# Side-chain requirements of a helical minibinder against a ferric uptake regulator

This site on the ferric uptake regulation protein from Desulfovibrionaceae posed a mixed chemical problem: a binder had to cover a strip of aliphatic and aromatic side chains while accommodating the acidic residues around it. All structures described here were computed, and every judgment about binding came from a prediction of the interface rather than a measurement.

Target sequence: MSFITDIMKTAEQVFIEFLKENNLSMTPQRKIIVETFLETEGHFSAERLCGLVKGKASEIGQATIYRTLKLLVDSGLAESIEVGDGSALYEHSYGHDHHDHLICVHCNRKIEIYDDAIEKRQEEVASELGFKLTRHRMYLFGICPECAGQES

Starting minibinder, 67 residues: NDDERDRRLAKRLKRRIRELMRELERQGGEDEAIKREILALLRKFYRTRIRIYRARRRRRRRRRRRQ

Computed backbone of the complex, before any changes:
């Protein structure tokens, strides 16, 4: 199997331990929900997750999906982010804390970026101004190699 | 305190995991020792995150009961 599968199994094992500590178990329905969650990249609504889960197993109720999502948040495997209209978006915490983007102004191509020095400097600037940095989102605008080659 | 320590640990673990992922990619994705280390650090990362979330939930419950 792939290394990605090993990463997902690691997250699943930790979640099973969390459930056991809370006198819960990994039921077959809960397993399908967790696997679907771990496979879903980026930010998504609870409604989108429900649609994906029901596509795999239509008998799984909405209440079970929402309860499992709450357990994922309580376990720290999921993060929830409130958006401007009061609704929530979700993402898994594994390896996807990249909210910074490089955007081509000509073709709108978006590339997620991560750089240790940028992350550290963002924290330092916030601290120097007396802020506790809780999250960040940075956009860099430029011209991608494809567009730059066409303009030359 | 323990909560601040855990938050710093989680950041260090995430950074180290990313470093090892880059090293694995440079070596063609085949180094089993690097893969094992990444998985071990990932387990520790998630367990650290669970502790952070539990501490936050306990503080919220105490505030509600006092009000």
């Amino acid at each position: 199997m792939s290394f990605i599968t090993d990463i997902m199994k690691t997250a699943e094992q930790v979640f099973i331990e969390f459930l056991k500590e809370n006198n819960l178990s990994m039921t077959p329905q809960r397993k399908i929900i967790v696997e679907t969650f771990l496979e879903t990249e980026g930010h998504f609504s609870a409604e989108r997750l429900c649609g994906l889960v029901k596509g795999k197993a239509s008998e799984i109720g909405q209440a079970t999906i929402y309860r499992t999502l709450k357990l994922l948040v309580d376990s720290g495997l999921a993060e929830s982010i409130e958006v401007g209209d009061g609704s929530a978006l979700y993402e898994h915490s594994y390896g996807h804390d990249h909210h910074d983007h490089l955007i081509c102004v000509h073709c709108n191509r978006k590339i997620e970026i991560y750089d240790d020095a940028i992350e550290k400097r963002q924290e330092e600037v916030a601290s120097e101004l007396g802020f506790k940095l809780t999250r960040h989102r940075m956009y860099l605008f430029g011209i991608c190699p494809e567009c730059a080659g066409q303009e030359s | 305190n323990d909560d601040e320590r855990d938050r710093r640990l989680a950041k260090r673990l995430k950074r180290r995991i990313r470093e090892l992922m880059r090293e694995l990619e440079r070596q063609g994705g085949e180094d089993e020792a690097i893969k094992r280390e990444i998985l071990a650090l990932l387990r520790k990362f998630y367990r650290t995150r669970i502790r952070i979330y539990r501490a936050r939930r306990r503080r919220r419950r105490r505030r509600r009961r006092r009000q």

The binder's second helix lay along the strip, with its first helix alongside. At each step, a script introduced mutations into the incumbent, the best design up to that point.

## The central strip and the flanking helix

Step 1 introduced F45L at a second-helix phenylalanine that rested against target Ser93. The mutation was predicted to be deleterious and was discarded. Leu45 made no lasting contact, and binder Tyr46 lost its packing against target Tyr94, suggesting that the larger ring had helped to support its neighbour.

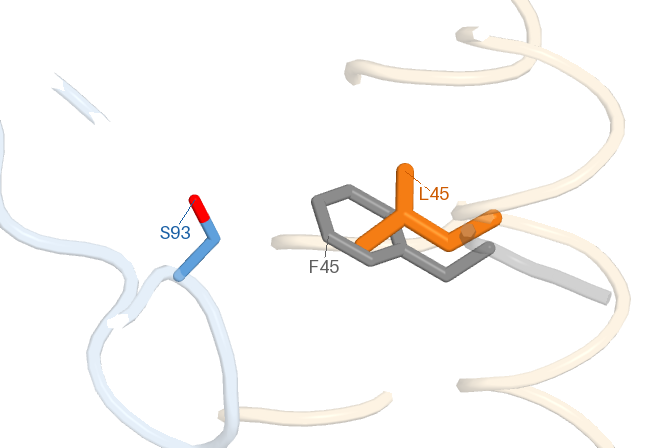
F45L beside target Ser93, with the old side chain in gray, the new one in orange and target residues in blue. Each close-up shows one of several predicted models, with close polar atoms joined by dashes; the text follows the consensus of the predictions, so the two can differ.

Step 2 combined R18K+L24I+Y46H. Binder Arg18 hydrogen-bonded to target His98 and touched Tyr114, Leu24 met target Phe3, and Tyr46 sat among target Ala11, Val14, Leu77 and Tyr94. The result was a predicted loss. The variant could not be placed reliably on the target. A smaller, more polar histidine in a hydrophobic pocket was a plausible cause, although the mutations were not separated.

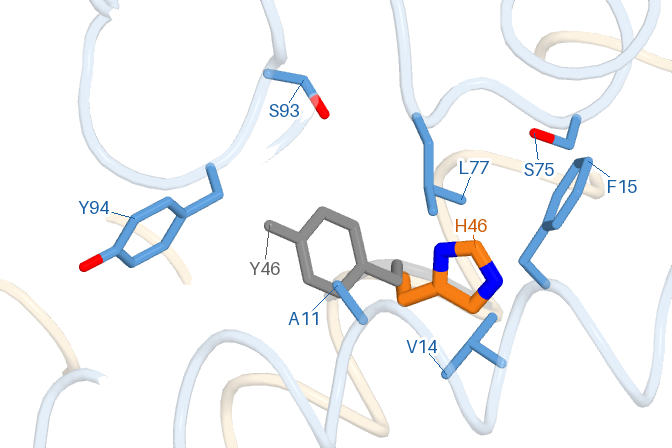
Y46H, overlaid on the earlier pose, among target Ala11, Val14, Leu77 and Tyr94.

In step 3, E19D shortened a first-helix glutamate that had no stable partner on the target. It was predicted to be neutral and was not retained. Asp19 was equally unengaged, as expected of a conservative change outside the interface.

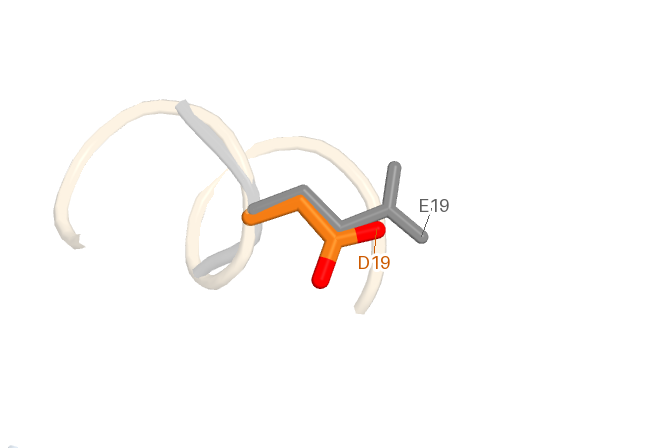
E19D, with the old binder overlaid on the new pose and no target residue close enough to draw.

Step 4 applied R43K+R49L+I50L to the second helix. Arg43 touched target Thr10, Arg49 formed a salt bridge with target Glu79 and a hydrogen bond to the Gly76 backbone, and Ile50 met target Phe18 and Ser75. Predicted binding was essentially unchanged, so the incumbent stood. Lys43, Leu49 and Leu50 lay against target Thr10, Gly76 and Phe18, respectively. New contacts from binder Met21 to target Tyr94 and from binder Tyr53 to target Asn22 may have offset the lost polar bonds.

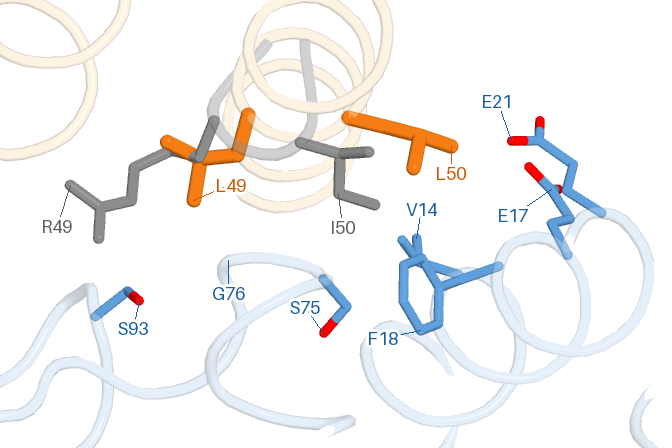
R49L+I50L near target Phe18, Ser75 and Gly76.

Step 5, E19R+Y46Q, changed the unengaged Glu19 together with Tyr46, which occupied the target pocket around Val14 and Leu77. This variant was predicted to bind more weakly, and no dependable binding geometry emerged. Because position 19 had lain outside the interface, replacing the aromatic ring with a polar amide seemed the likelier cause.

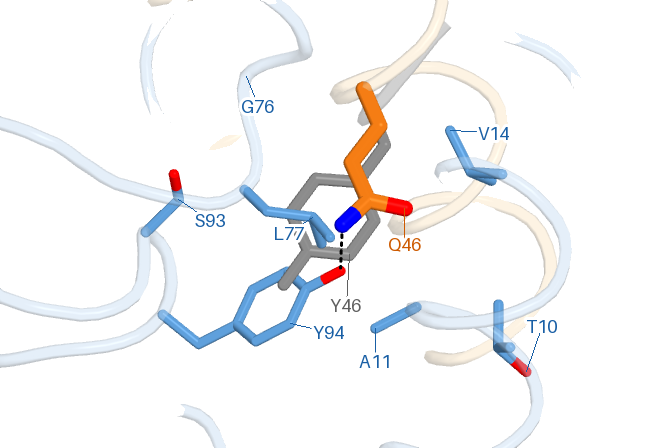
Y46Q among target Thr10, Ala11, Val14, Leu77 and Tyr94.

Step 6 tested R49V alone, removing the arginine that linked the binder to target Gly76 and Glu79. A predicted loss followed, with the binder's placement left uncertain. Loss of charge was an incomplete explanation, since leucine had been tolerated alongside other mutations in step 4. Valine's shorter reach and lower helix propensity may also have mattered.

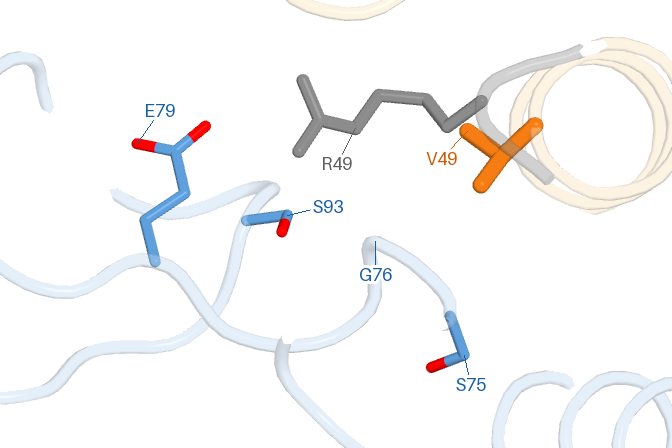
R49V beside target Ser75, Gly76, Glu79 and Ser93.

## The Asp74 edge and the hydrophobic pocket of the target

In step 7, Y53A truncated a second-helix tyrosine that only grazed target Val73 and Asp74. The mutation was predicted to be beneficial and entered the incumbent. Ala53 lay loosely beside target residues 73 to 76, while binder Arg57 gained contact with target Asp74. Removing a bulky, poorly engaged ring probably let this part of the helix settle against the target.

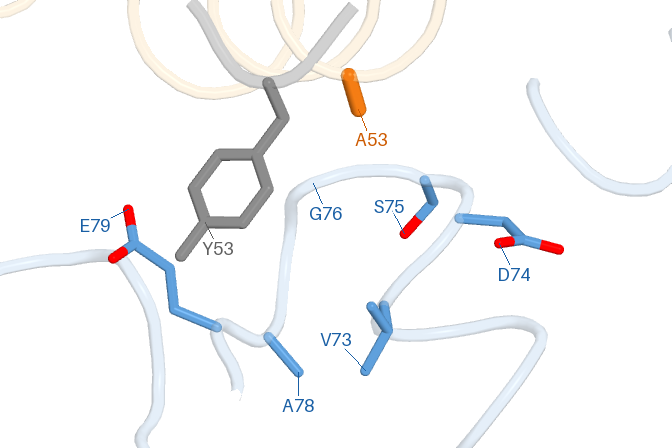
Y53A facing target Val73, Asp74, Ser75 and Gly76.

Step 8 brought together K11R+L42Y+Y46F. Lys11 had no persistent contact in this incumbent, Leu42 touched target Ile7, Thr10 and Tyr94, and Tyr46 filled the central pocket. The variant was predicted to bind more tightly, and all three mutations were carried forward. Arg11 remained free, Tyr42 met target Ile7 and Tyr94, and Phe46 kept the pocket contacts while adding target Thr10. Binder Ile17 and Phe45 lost contact with target Tyr94. The new aromatic pair may have fitted the strip better, but no single mutation could be credited.

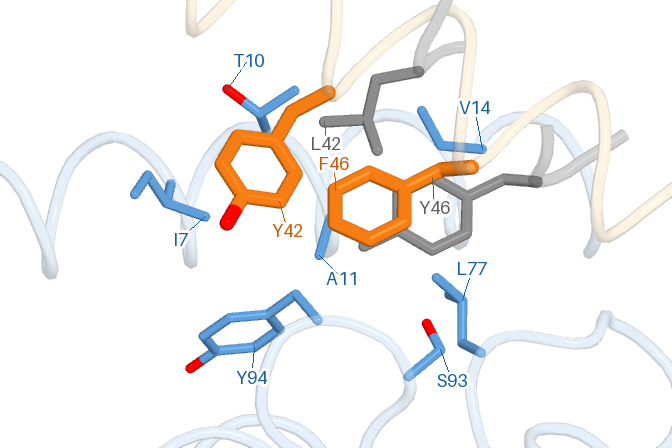
L42Y+Y46F against target Ile7, Thr10, Val14, Leu77 and Tyr94.

Step 9, I50V, trimmed a side chain that lay against target Val14, Phe18 and Ser75. It produced a predicted gain and was adopted. Val50 only brushed the same residues, so the contacts did not explain the improvement.

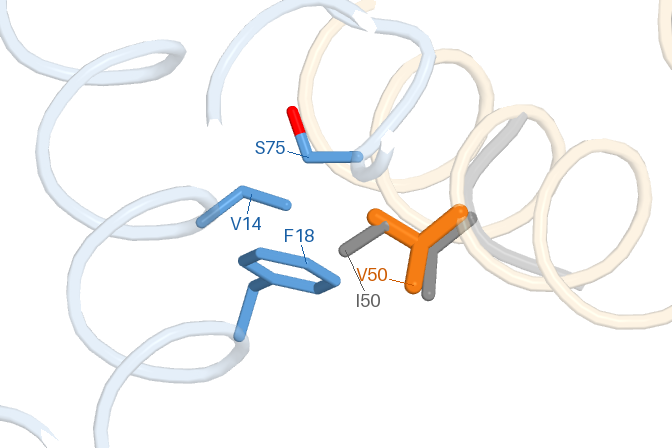
I50V beside target Val14, Phe18 and Ser75.

In step 10, R57E reversed the charge of an arginine that leaned on target Asp74 and hydrogen-bonded to its backbone. The reversal was predicted to be deleterious. Glu57 found no steady partner, presumably because a carboxylate could not donate that hydrogen bond and would be repelled by the aspartate.

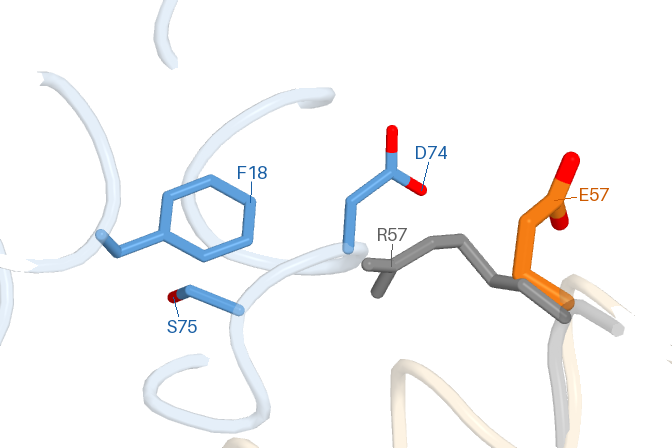
R57E near target Phe18, Asp74 and Ser75.

## The target's N-terminal helical face and neighbouring loops

Step 11 paired Y42L+R47Y. Tyr42 contacted target Ile7 and Tyr94, here also hydrogen-bonding to the latter's backbone, while Arg47 touched target Val14 and formed a salt bridge with Glu17. The predicted loss was large. Leu42 kept both packing partners without the hydrogen bond, and Tyr47 met target Val14 and Glu17 with a hydrogen bond in place of the salt bridge. Reduced bulk at 42, lost charge at 47, or both could have been responsible.

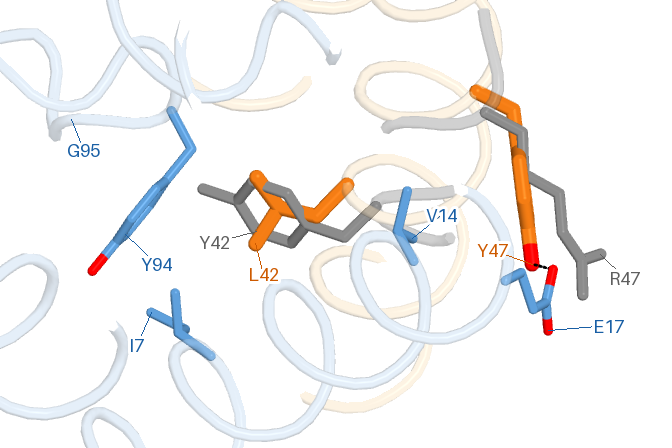
Y42L+R47Y with target Ile7, Val14, Glu17 and Tyr94.

Step 12 made K14M in the first helix, where the lysine formed a salt bridge with target Asp97. The exchange was predicted to be neutral, and lysine was kept. Met14 scarcely reached the aspartate, implying that this peripheral ion pair contributed little.

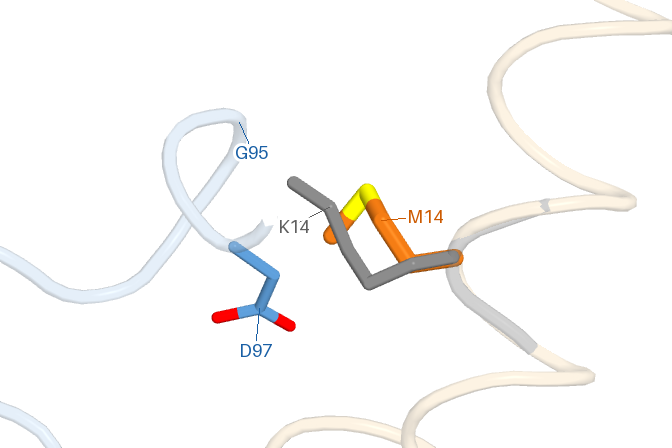
K14M near target Gly95 and Asp97, with the old binder overlaid on the new pose.

Step 13, K14Q+R43V+R57K, altered the binder's partners for target Asp97, Thr10 and Asp74, respectively. The combination was predicted to bind more weakly. Gln14 skimmed target His96, Val43 still touched target Thr10, and binder Val50 gained contact with target Ser75. Lys57 traded the backbone hydrogen bond for a salt bridge with target Asp74, but came close to target Lys70. That repulsion, or valine's poor fit to a helix, may have contributed.

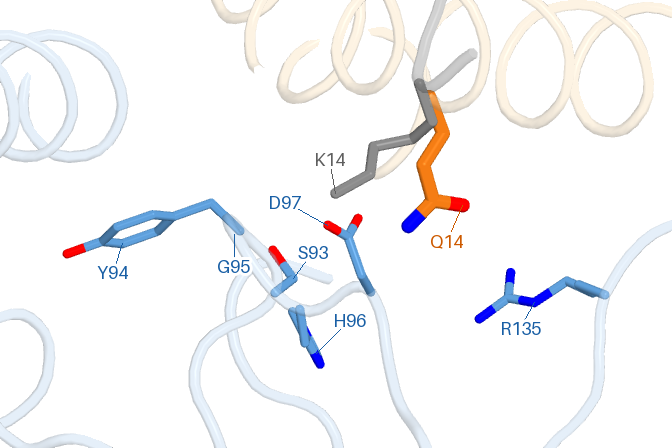
K14Q beside target Gly95, His96 and Asp97.

In step 14, L39S replaced a second-helix leucine nestled against target Phe3, Asp6 and Ile7. This single mutation was predicted to be strongly deleterious. Ser39 retained only glancing contact with target Phe3 and Asp6, and was probably too small and polar to cover this end of the strip.

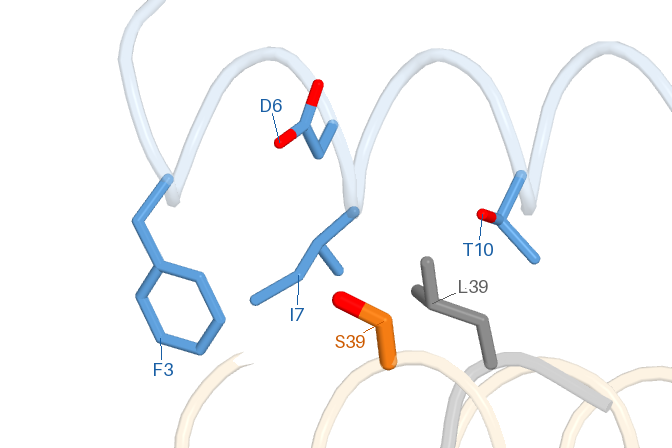
L39S facing target Phe3, Asp6, Ile7 and Thr10.

## The rims at target Glu17 and Glu79

Step 15 introduced R43Y+R58E into the second helix. Arg43 touched only target Thr10, and Arg58 had no regular partner. With a predicted gain, this variant became the incumbent. Tyr43 extended across target Thr10, Val14 and Glu17, hydrogen-bonding to the last, and binder Arg47 gained a salt bridge with target Glu21. Glu58 remained unengaged. The ring's broader coverage offered the more direct explanation, although an effect of the charge reversal could not be excluded.

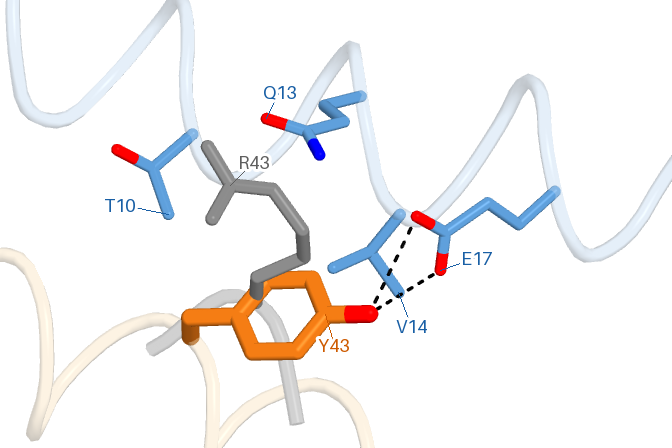
R43Y along target Thr10, Gln13, Val14 and Glu17.

Step 16 tested Y42L+Y43R+R49K. Tyr42 covered target Ile7 and Tyr94, Tyr43 spanned target Thr10, Val14 and Glu17, and Arg49 engaged target Gly76 and Glu79. The variant was predicted to bind far more weakly. Leu42 kept the same partners, whereas Arg43 touched target Thr10 and hydrogen-bonded to Gln13. Lys49 preserved only the salt bridge, and binder Arg47 lost its pairing with target Glu21. Several losses along the helix may have added together.

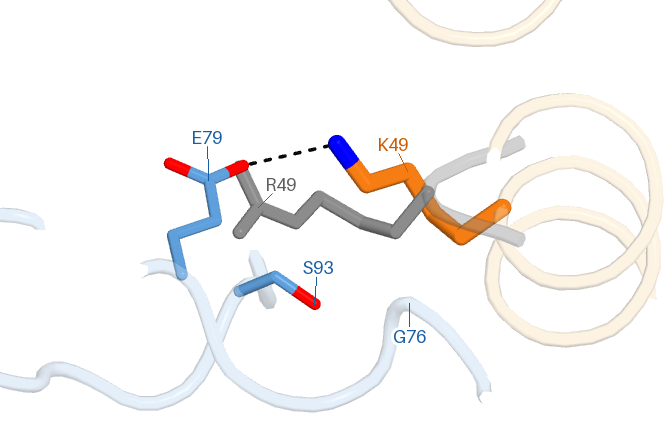
R49K near target Gly76, Glu79 and Ser93.

Step 17 combined R15Q+F46S+R49Y. Arg15, in the first helix, lightly touched target Tyr114 and Asp116, Phe46 filled the central pocket, and Arg49 held target Gly76 and Glu79. A large predicted loss resulted, and the complex had no reliable arrangement. Emptying the pocket was a likely contributor, consistent with the other polar replacements at 46, though none of these was tested alone.

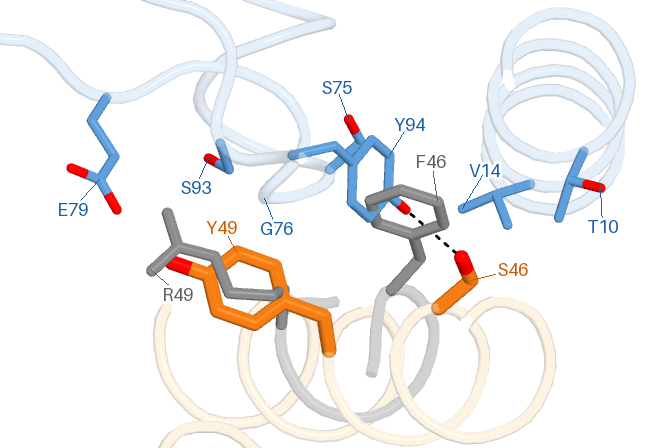
F46S+R49Y with target Thr10, Val14, Gly76, Glu79 and Tyr94.

## The interface as a whole

The best design was the incumbent from step 15, carrying K11R+L42Y+R43Y+Y46F+I50V+Y53A+R58E. It was predicted to bind far more tightly than the starting design, and its interface was modelled with confidence. In this model, binder Arg11 also formed a salt bridge with target Glu123.

Final sequence: NDDERDRRLARRLKRRIRELMRELERQGGEDEAIKREILALYYKFFRTRVRIARARRERRRRRRRRQ

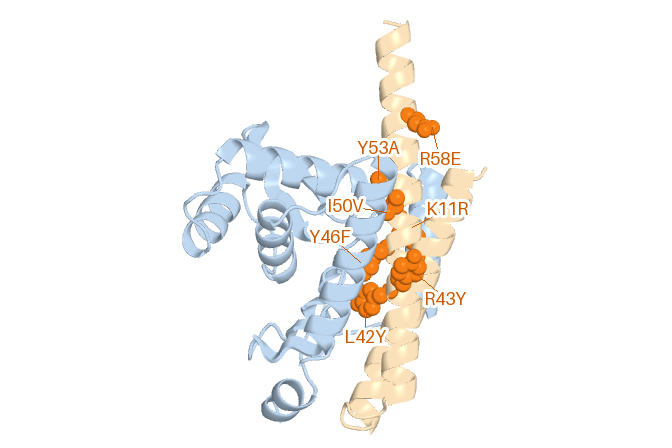
The final complex, with the target in pale blue, the binder in pale orange and side chains that differ from the start as orange spheres.

The predictions favored a second helix with a continuous hydrophobic face: leucine at 39 over target Phe3 and Ile7, tyrosine at 42 against target Ile7 and Tyr94, and phenylalanine at 46 in the target pocket formed by Thr10, Ala11, Val14, Leu77 and Tyr94. Phenylalanine was also preferred to leucine at 45. Along the acidic rims, the favored design placed tyrosine at 43 against target Glu17 and used arginines at 47 for target Glu17 and Glu21, at 49 for target Gly76 and Glu79, and at 57 for target Asp74. The preferences at 42, 43, 46 and 47 rested on combined mutations.

Smaller side chains were favored near target residues 73 to 76, namely valine at 50 and alanine at 53, while binder positions 14 and 19 tolerated the single mutations tried. The predictions argued against small or polar replacements at 39 and 46, valine at 49, an acidic residue at 57, and the combinations that returned position 42 to leucine.